Q: The target is a dinitrogenase iron-molybdenum cofactor biosynthesis domain-containing protein from Ruminiclostridium: MGQRVAVASSDGVNIDLHFARASSFYIYDINEDGFEYIENRKQRAANKHDEDGFAGTLKLIEDCRSIIVGQIGMGALSFVNKKGFRVFEAPYSVSEVLKKFVEKNILKEG

The starting nanobody, numbered sequentially along its chain, is: QVQLVESGGGLVQAGGSLRLSCAASGFTFEFQIMYWYRQAPGKEREWVAAISASGDRTEYADSVKGRFTISRDNAKNTVYLQMNSLKPEDTAVYYCYVRLTRQYWGQGTQVTVSA

The predicted pose of the binder on its target:
């Protein structure tokens, strides 16, 4: 059984975005056999309802259980964890990180 | 299985130094922000320090800024807390902490600072 993951990336190649300022997420389904790209979701900085806040960002990716970012601050991390999301900091190649997630079954750790 | 094992605690006089270690296993350490907490007798457990997954960003409670330094070695799956200029109010059990699918705490290591 797989899990849906949001990857904070500006270009789909590197996990290069800070959570608080992330305007682009690449969505993947990950299971023990591999990962599958689903879509790119964007929330240009001008979404008035969401205001680039933590809650607005989480609404964009609400179907995901895990978020992989380049960086995340303590306040955002606390907020995201309380909402039930799991967060990873992995500022590296998207493909290399996702390959490691599959190979080490990282989403099932803990 | 997830394990966090602290070491390096002990008895030290005020003004002294100690270095705590936390050996981590059972999860992908290099992707996780790591934390130190402490709990003094009769008090609530309180946050002390945090370090980013890569080790390039750190944060500290006001009470320890300038005296404590958190660091990590991802090749050894270990997080450290260098404690300098220790004060009697630093006396506590110090805990390593990580949040995965749930919260994980080490067993703690006792630090006692005598006047």
């Amino acid at each position: 059984m797989g899990q849906r993951v949001a990857v904070a990336s500006s270009d789909g190649v590197n996990i290069d975005l800070h959570f608080a300022r992330a305007s682009s997420f690449y969505i993947y389904d990950i299971n023990e056999d591999g990962f599958e790209y689903i879509e790119n979701r964007k929330q240009r900085a001008a979404n008035k309802h969401d205001e680039d806040g933590f809650a607005g960002t989480l609404k964009l990716i609400e179907d995901c259980r895990s978020i992989i970012v380049g960086q995340i601050g303590m306040g955002a991390l606390s907020f995201v964890n309380k909402k039930g999301f799991r967060v990873f900091e992995a500022p590296y190649s998207v493909s290399e990180v996702l390959k490691k997630f599959v190979e080490k079954n990282i989403l099932k750790e803990g | 299985q997830v394990q966090l094992v602290e070491s390096g605690g002990g008895l030290v006089q005020a003004g002294g130094s100690l270095r705590l270690s936390c050996a981590a296993s059972g999860f992908t350490f290099e992707f996780q922000i790591m934390y130190w907490y402490r709990q003094a007798p009769g008090k609530e457990r309180e946050w002390v320090a945090a370090i980013s997954a890569s080790g390039d960003r750190t944060e500290y409670a006001d009470s320890v800024k300038g005296r404590f330094t958190i660091s990590r070695d991802n090749a050894k799956n270990t997080v450290y807390l260098q404690m300098n200029s220790l004060k009697p109010e630093d006396t506590a059990v110090y805990y390593c902490y990580v949040r995965l699918t749930r919260q994980y705490w080490g067993q703690g290591t006792q630090v006692t600072v005598s006047a």

Every structure and binding effect discussed here is computed, not measured.

The first step is S54->L in the binder's CDR2, where serine makes no steady target contact. Would this variant outcompete the starting design?

A: No, it is predicted to lose badly, and it has no reliable pose. Leucine may be too bulky here, though the contacts offer no explanation.

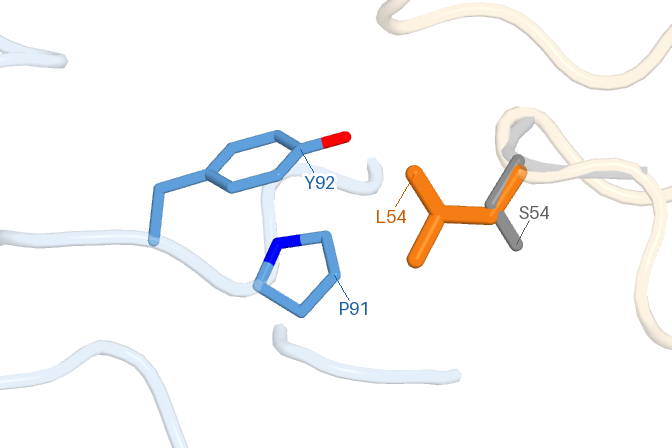
S54->L laid onto the earlier pose, with the old side chain gray, the new one orange and target P91 and Y92 blue. Only one of the repeated predictions is pictured each time, with dashes for its possible hydrogen bonds; the text goes by what most predictions agree on, which may be fewer bonds.

Q: The binder's R57, in CDR2, rests against target Q71, hydrogen-bonds to the I72 backbone and forms a salt bridge with E89. Is R57->Q better, worse or equivalent?

A: A far worse binder, as modelled. Glutamine keeps only the Q71 contact, and the binder's F31 loses target F88 and V97. The missing salt bridge probably matters.

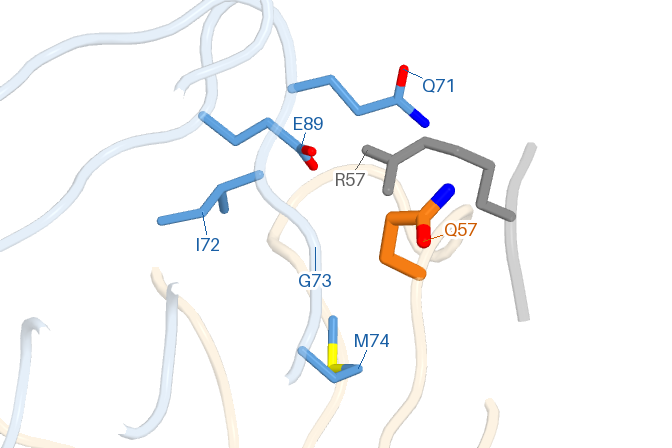
R57->Q with target Q71, I72, M74 and E89.

Q: Is R57->N, replacing the same arginine, an improvement?

A: No, it is a large predicted setback. Asparagine also reaches only Q71, and the binder's F31 loses its backbone bond to target E89. A short, neutral amide seems unable to replace arginine.

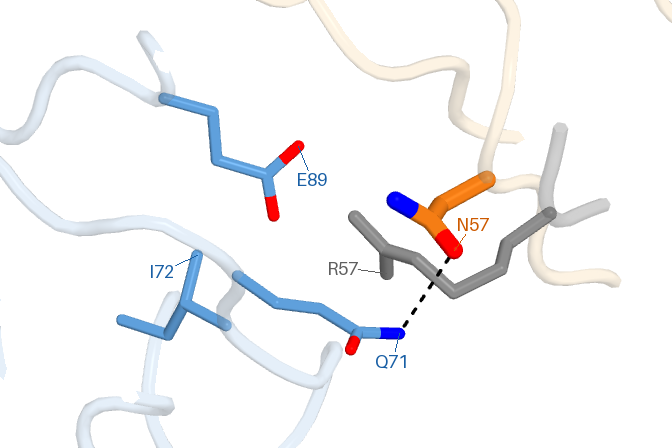
R57->N with target Q71, I72 and E89.

Q: The binder's Y35, in CDR1, lies against target M74. Does Y35->R hold on more tightly?

A: Seemingly not; its modelled grip loosens sharply, and no dependable pose emerges. A charged side chain is probably a poor neighbor for the nonpolar methionine.

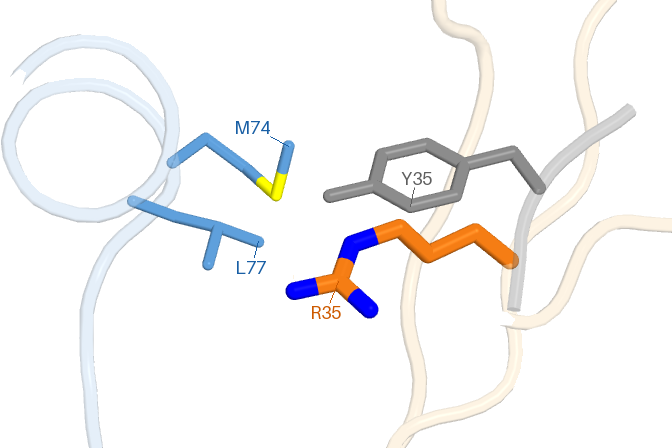
Y35->R with target M74 and L77.

Q: In CDR3, the binder's T101 touches target G110 and hydrogen-bonds to its backbone. Is the effect of T101->S on affinity positive, negative or null?

A: Positive in the prediction, so this becomes the running best. Serine keeps the hydrogen bond without the packing, and the binder's Y104 gains its own bond to the G110 backbone. Removing the methyl group may let the target's chain end settle more comfortably.

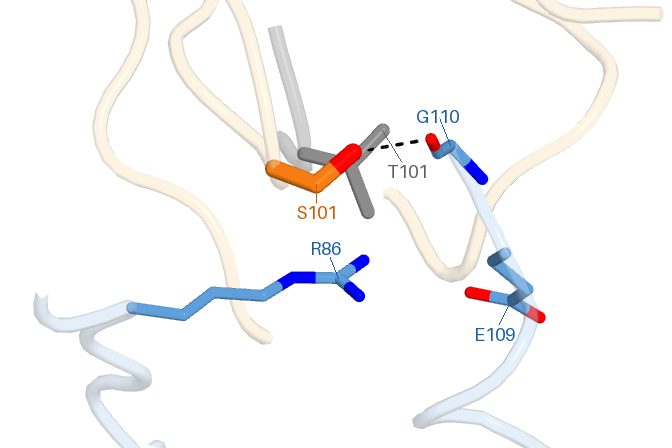
T101->S with target R86, E109 and G110.

Q: With S101 in place, the binder's R57 still touches target Q71 and pairs with E89. Would R57->Q now outcompete the running best?

A: No, it is again expected to lose heavily, this time without a trustworthy pose. The CDR3 gain apparently cannot cover for the arginine.

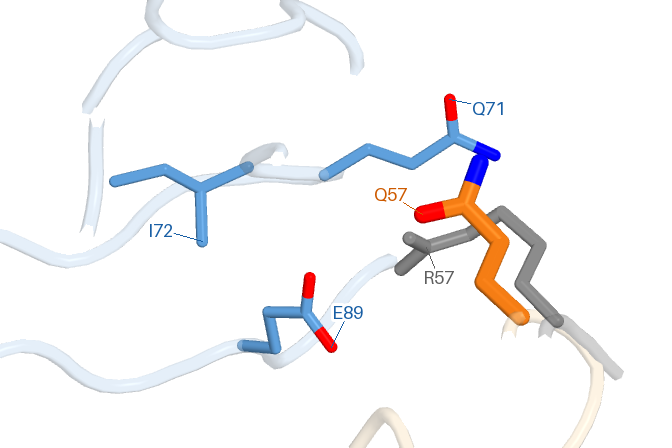
R57->Q with target Q71, I72 and E89.

Q: Evaluate R57->W at that same site: better, worse or equivalent?

A: Far worse in predicted binding. Tryptophan meets target M74 but gives up Q71 and E89, suggesting that bulk is no substitute for the salt bridge.

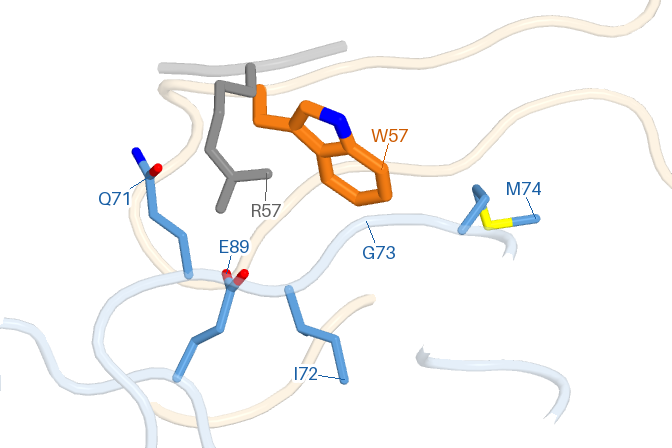
R57->W with target Q71, I72, M74 and E89.

Q: The binder's Q32, in CDR1, only grazes target V87 and F88. Is Q32->F an improvement?

A: No, computed binding falls steeply. The ring does lean on F88, but the binder's F27 loses target E109 and its F31 loses target V97. Accommodating the ring may displace the rest of the loop.

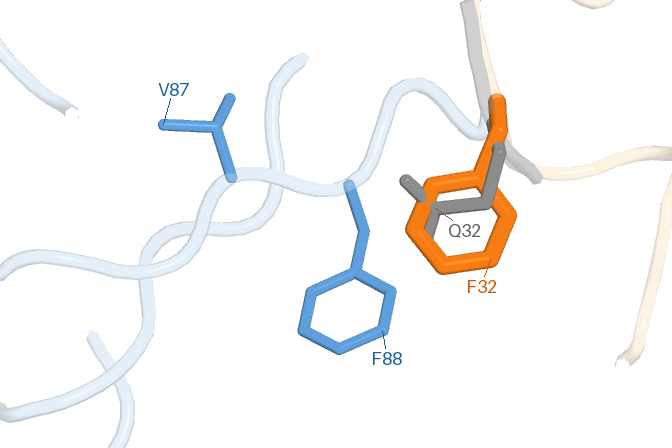
Q32->F with target V87 and F88.

Q: The binder's L100, in CDR3, sits against target G110. Does L100->F hold on more tightly?

A: Seemingly not; its predicted grip stays similar, and leucine remains. Phenylalanine keeps G110, adds E109 and bonds through its backbone to target R86, while the binder's F27 loses E109. The gains and loss may cancel.

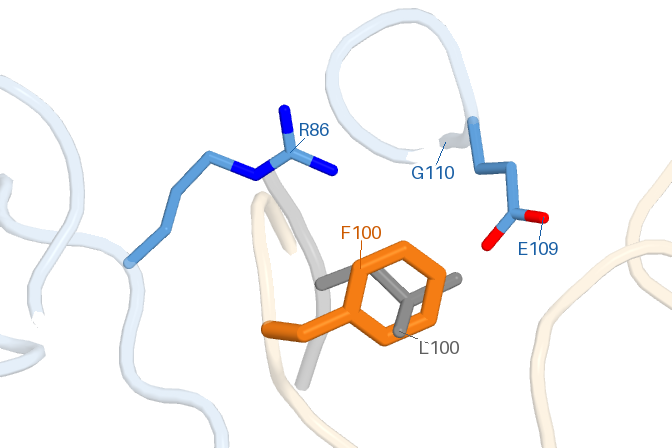
L100->F with target R86, E109 and G110.

Q: The binder's S52, in CDR2, just brushes target E89. Is the effect of S52->E positive, negative or null?

A: Strongly negative for predicted affinity, with no convincing pose. Placing another carboxylate near E89 plausibly causes repulsion or crowding.

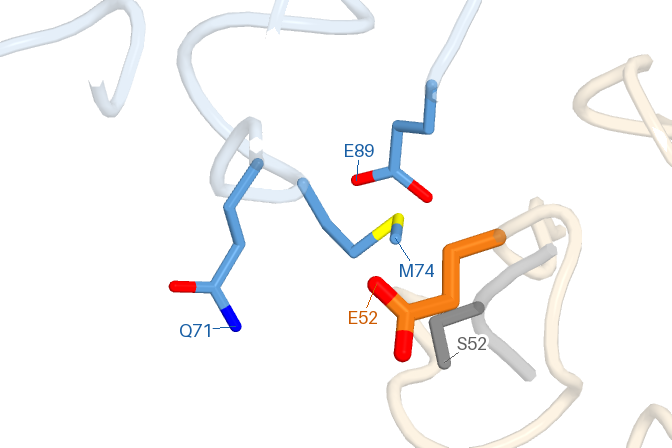
S52->E with target Q71, M74 and E89.

Q: R57->K keeps a positive charge where the binder meets target Q71 and E89. Would it outcompete the running best?

A: No, it is predicted to lose by a wide margin. Lysine touches Q71 but forms no salt bridge, and the binder's F31 loses target F88. Arginine's reach and branched hydrogen-bonding head probably matter alongside its charge.

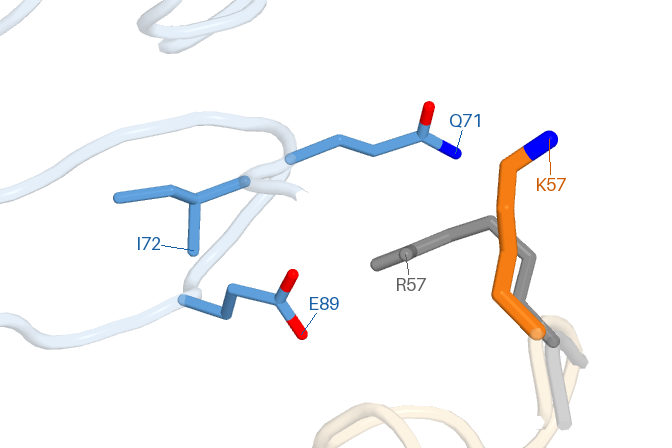
R57->K with target Q71, I72 and E89.

Q: The binder's F27, in CDR1, rests on target E109. Is F27->L better, worse or equivalent?

A: A much worse binder, as computed. Leucine hardly reaches E109, and the binder's L100 loses target G110. The broad ring may help position the target's tail.

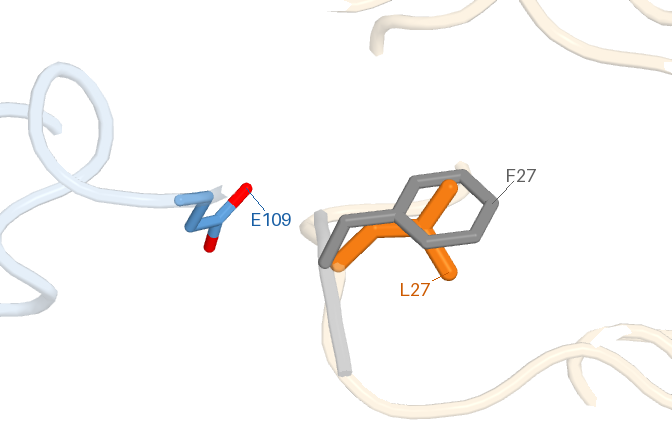
F27->L with target E109.

Q: Next door, the binder's G26 makes only glancing contact with target E109. Is G26->Q an improvement?

A: No, it is a predicted step backward. Glutamine finds no lasting contact. The loop may need glycine's flexibility, but the contacts do not settle that.

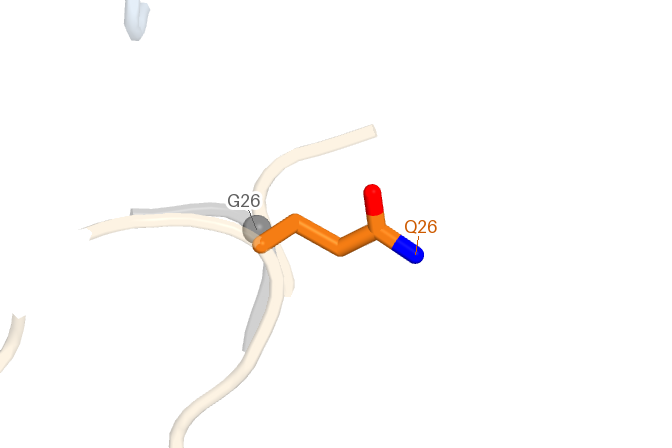
G26->Q, with no target residue close enough to draw.

Q: The binder's I33, in CDR1, nestles against target L77 and E89. Does I33->G hold on more tightly?

A: Seemingly not; its modelled grip is far looser. Glycine loses L77 and scarcely meets E89, so removing the side chain likely leaves a gap.

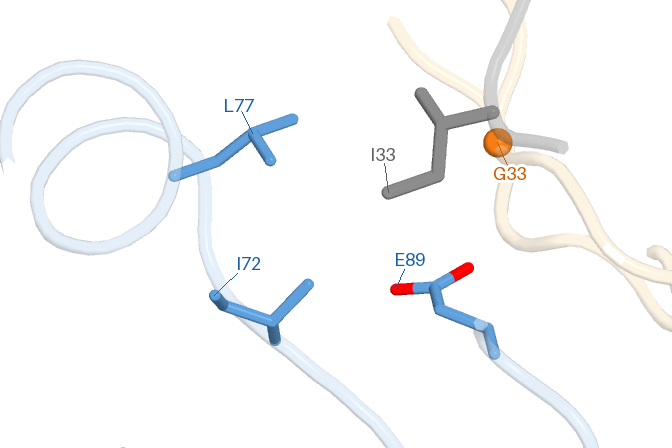
I33->G with target I72, L77 and E89.

Q: The binder's F31, also in CDR1, sits among target F88, A90, Y92, V97, K100, F101 and I106, and shares a backbone hydrogen bond with E89. Is the effect of F31->I positive, negative or null?

A: Negative, with a large predicted drop. Isoleucine loses A90, Y92, V97 and the backbone bond, and the binder's A53 also stops bonding to E89. A new salt bridge from binder E30 to target K104 does not compensate. This mostly hydrophobic pocket seems to need the larger, flat ring.

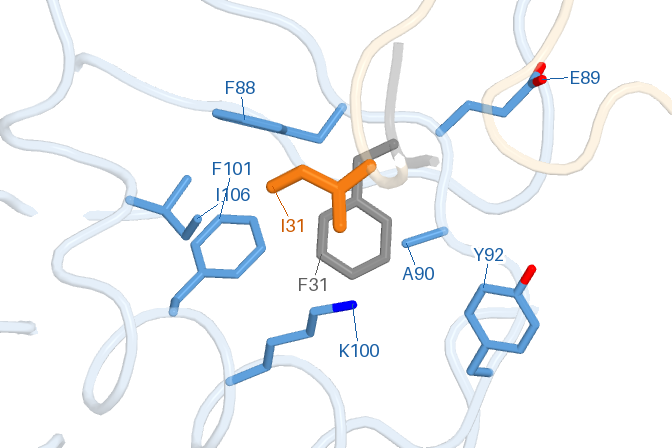
F31->I with target F88, E89, A90, Y92, K100, F101 and I106.

Q: Back at the binder's I33, beside target L77 and E89, would I33->W outcompete the running best?

A: Yes, it is predicted to, and it joins S101 in the new running best. Tryptophan keeps L77 and E89, extends over I72, G73 and M74, and hydrogen-bonds to E89 and the I72 backbone. The binder's R57 also regains its bond to I72, though its A50 loses M74. Together with the glycine result, this suggests a space that rewards filling, here by a ring with a hydrogen-bond donor.

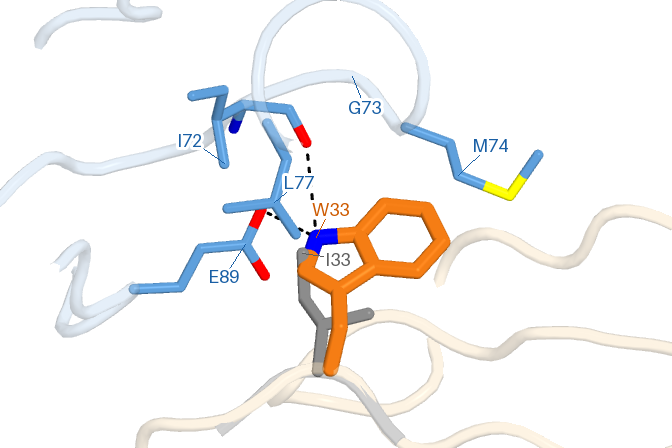
I33->W with target I72, G73, M74, L77 and E89.

Q: The binder's E59, in CDR2, lies along target M74. Evaluate E59->L: better, worse or equivalent?

A: Far worse, by prediction. Although hydrophobic, leucine makes no stable contact with M74. The binder's W33 stops packing against target E89, and its R57 loses target Q71 and I72. Glutamate may help hold that arginine in position.

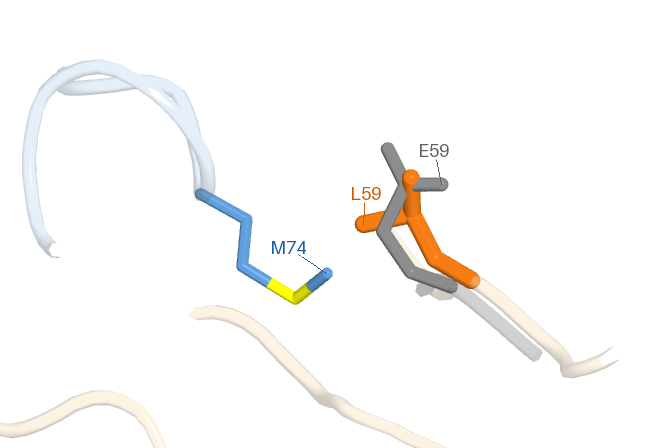
E59->L with target M74.

Q: The binder's T28, in CDR1, touches target I106 and hydrogen-bonds to E109 through both backbone and side chain. Is T28->K an improvement?

A: No, it is a major predicted setback, and the pose shifts. Lysine only skims target K104, N105, I106 and K108. Some contacts form elsewhere, but the binder's E30 loses its salt bridge to target K100, and its F31 loses target F88 and the E89 backbone bond. Lysine is probably too long to reproduce threonine's close bonding.

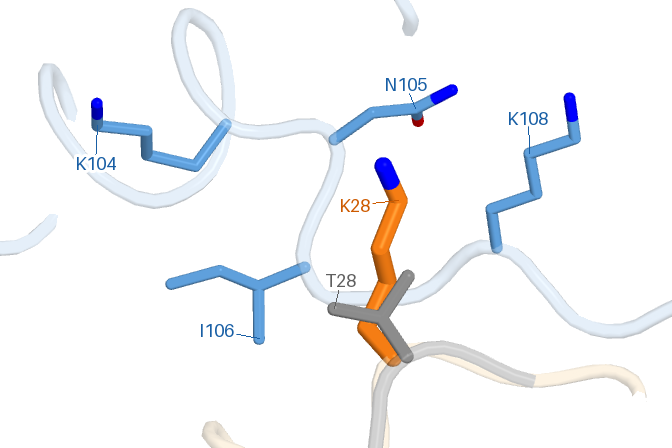
T28->K, with the old binder laid onto the new pose, beside target K104, N105, I106 and K108.

Q: Does T28->S, at the same site by target I106 and E109, hold on more tightly?

A: Seemingly not; its computed grip stays similar, so threonine remains. Serine preserves the I106 contact and the bonds to E109, though the binder's F31 loses target V97. The hydroxyl appears to matter more than the methyl group.

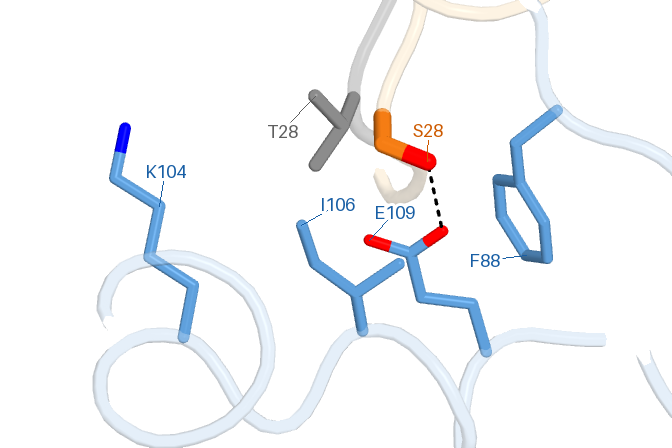
T28->S with target F88, K104, I106 and E109.

Q: Which design is best overall?

A: The one carrying the mutations I33->W/T101->S. It is predicted to bind far better than the start, with a confidently modelled interface: QVQLVESGGGLVQAGGSLRLSCAASGFTFEFQWMYWYRQAPGKEREWVAAISASGDRTEYADSVKGRFTISRDNAKNTVYLQMNSLKPEDTAVYYCYVRLSRQYWGQGTQVTVSA

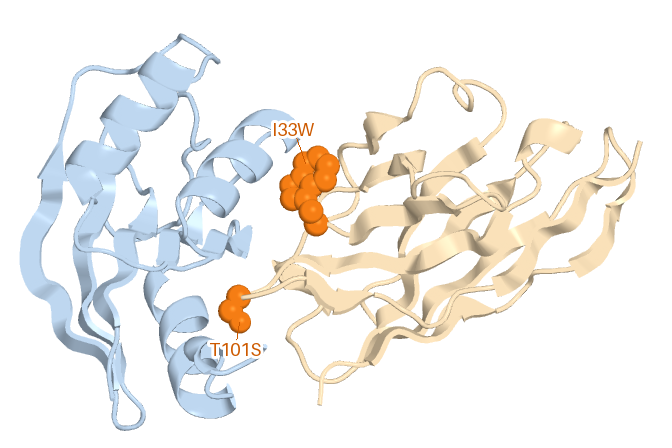
The final complex, target pale blue and binder pale orange, with the side chains changed by I33->W/T101->S as orange spheres.

Q: What does this target want from a binder?

A: The predictions favor an aromatic core on the binder: F31 in the pocket around target F88, Y92 and F101, W33 across target I72 to M74 and L77, and Y35 with framework W47 against target M74. Target E89 is the polar hub, bonding to the binder's W33 and the backbones of its F31 and A53, and pairing with its R57. Every replacement tried for that arginine fares far worse, even lysine, and nearby binder position 59 prefers glutamate to leucine.

At the target's tail, E109 and G110, they favor a ring at binder position 27 and small hydroxyl side chains: threonine or serine at 28, and serine at 101.

They disfavor shrinking binder positions 27, 31 or 33, adding bulk at 26, 32 or 54, placing a long positive side chain at 28 or 35, and putting an acid at 52 beside target E89.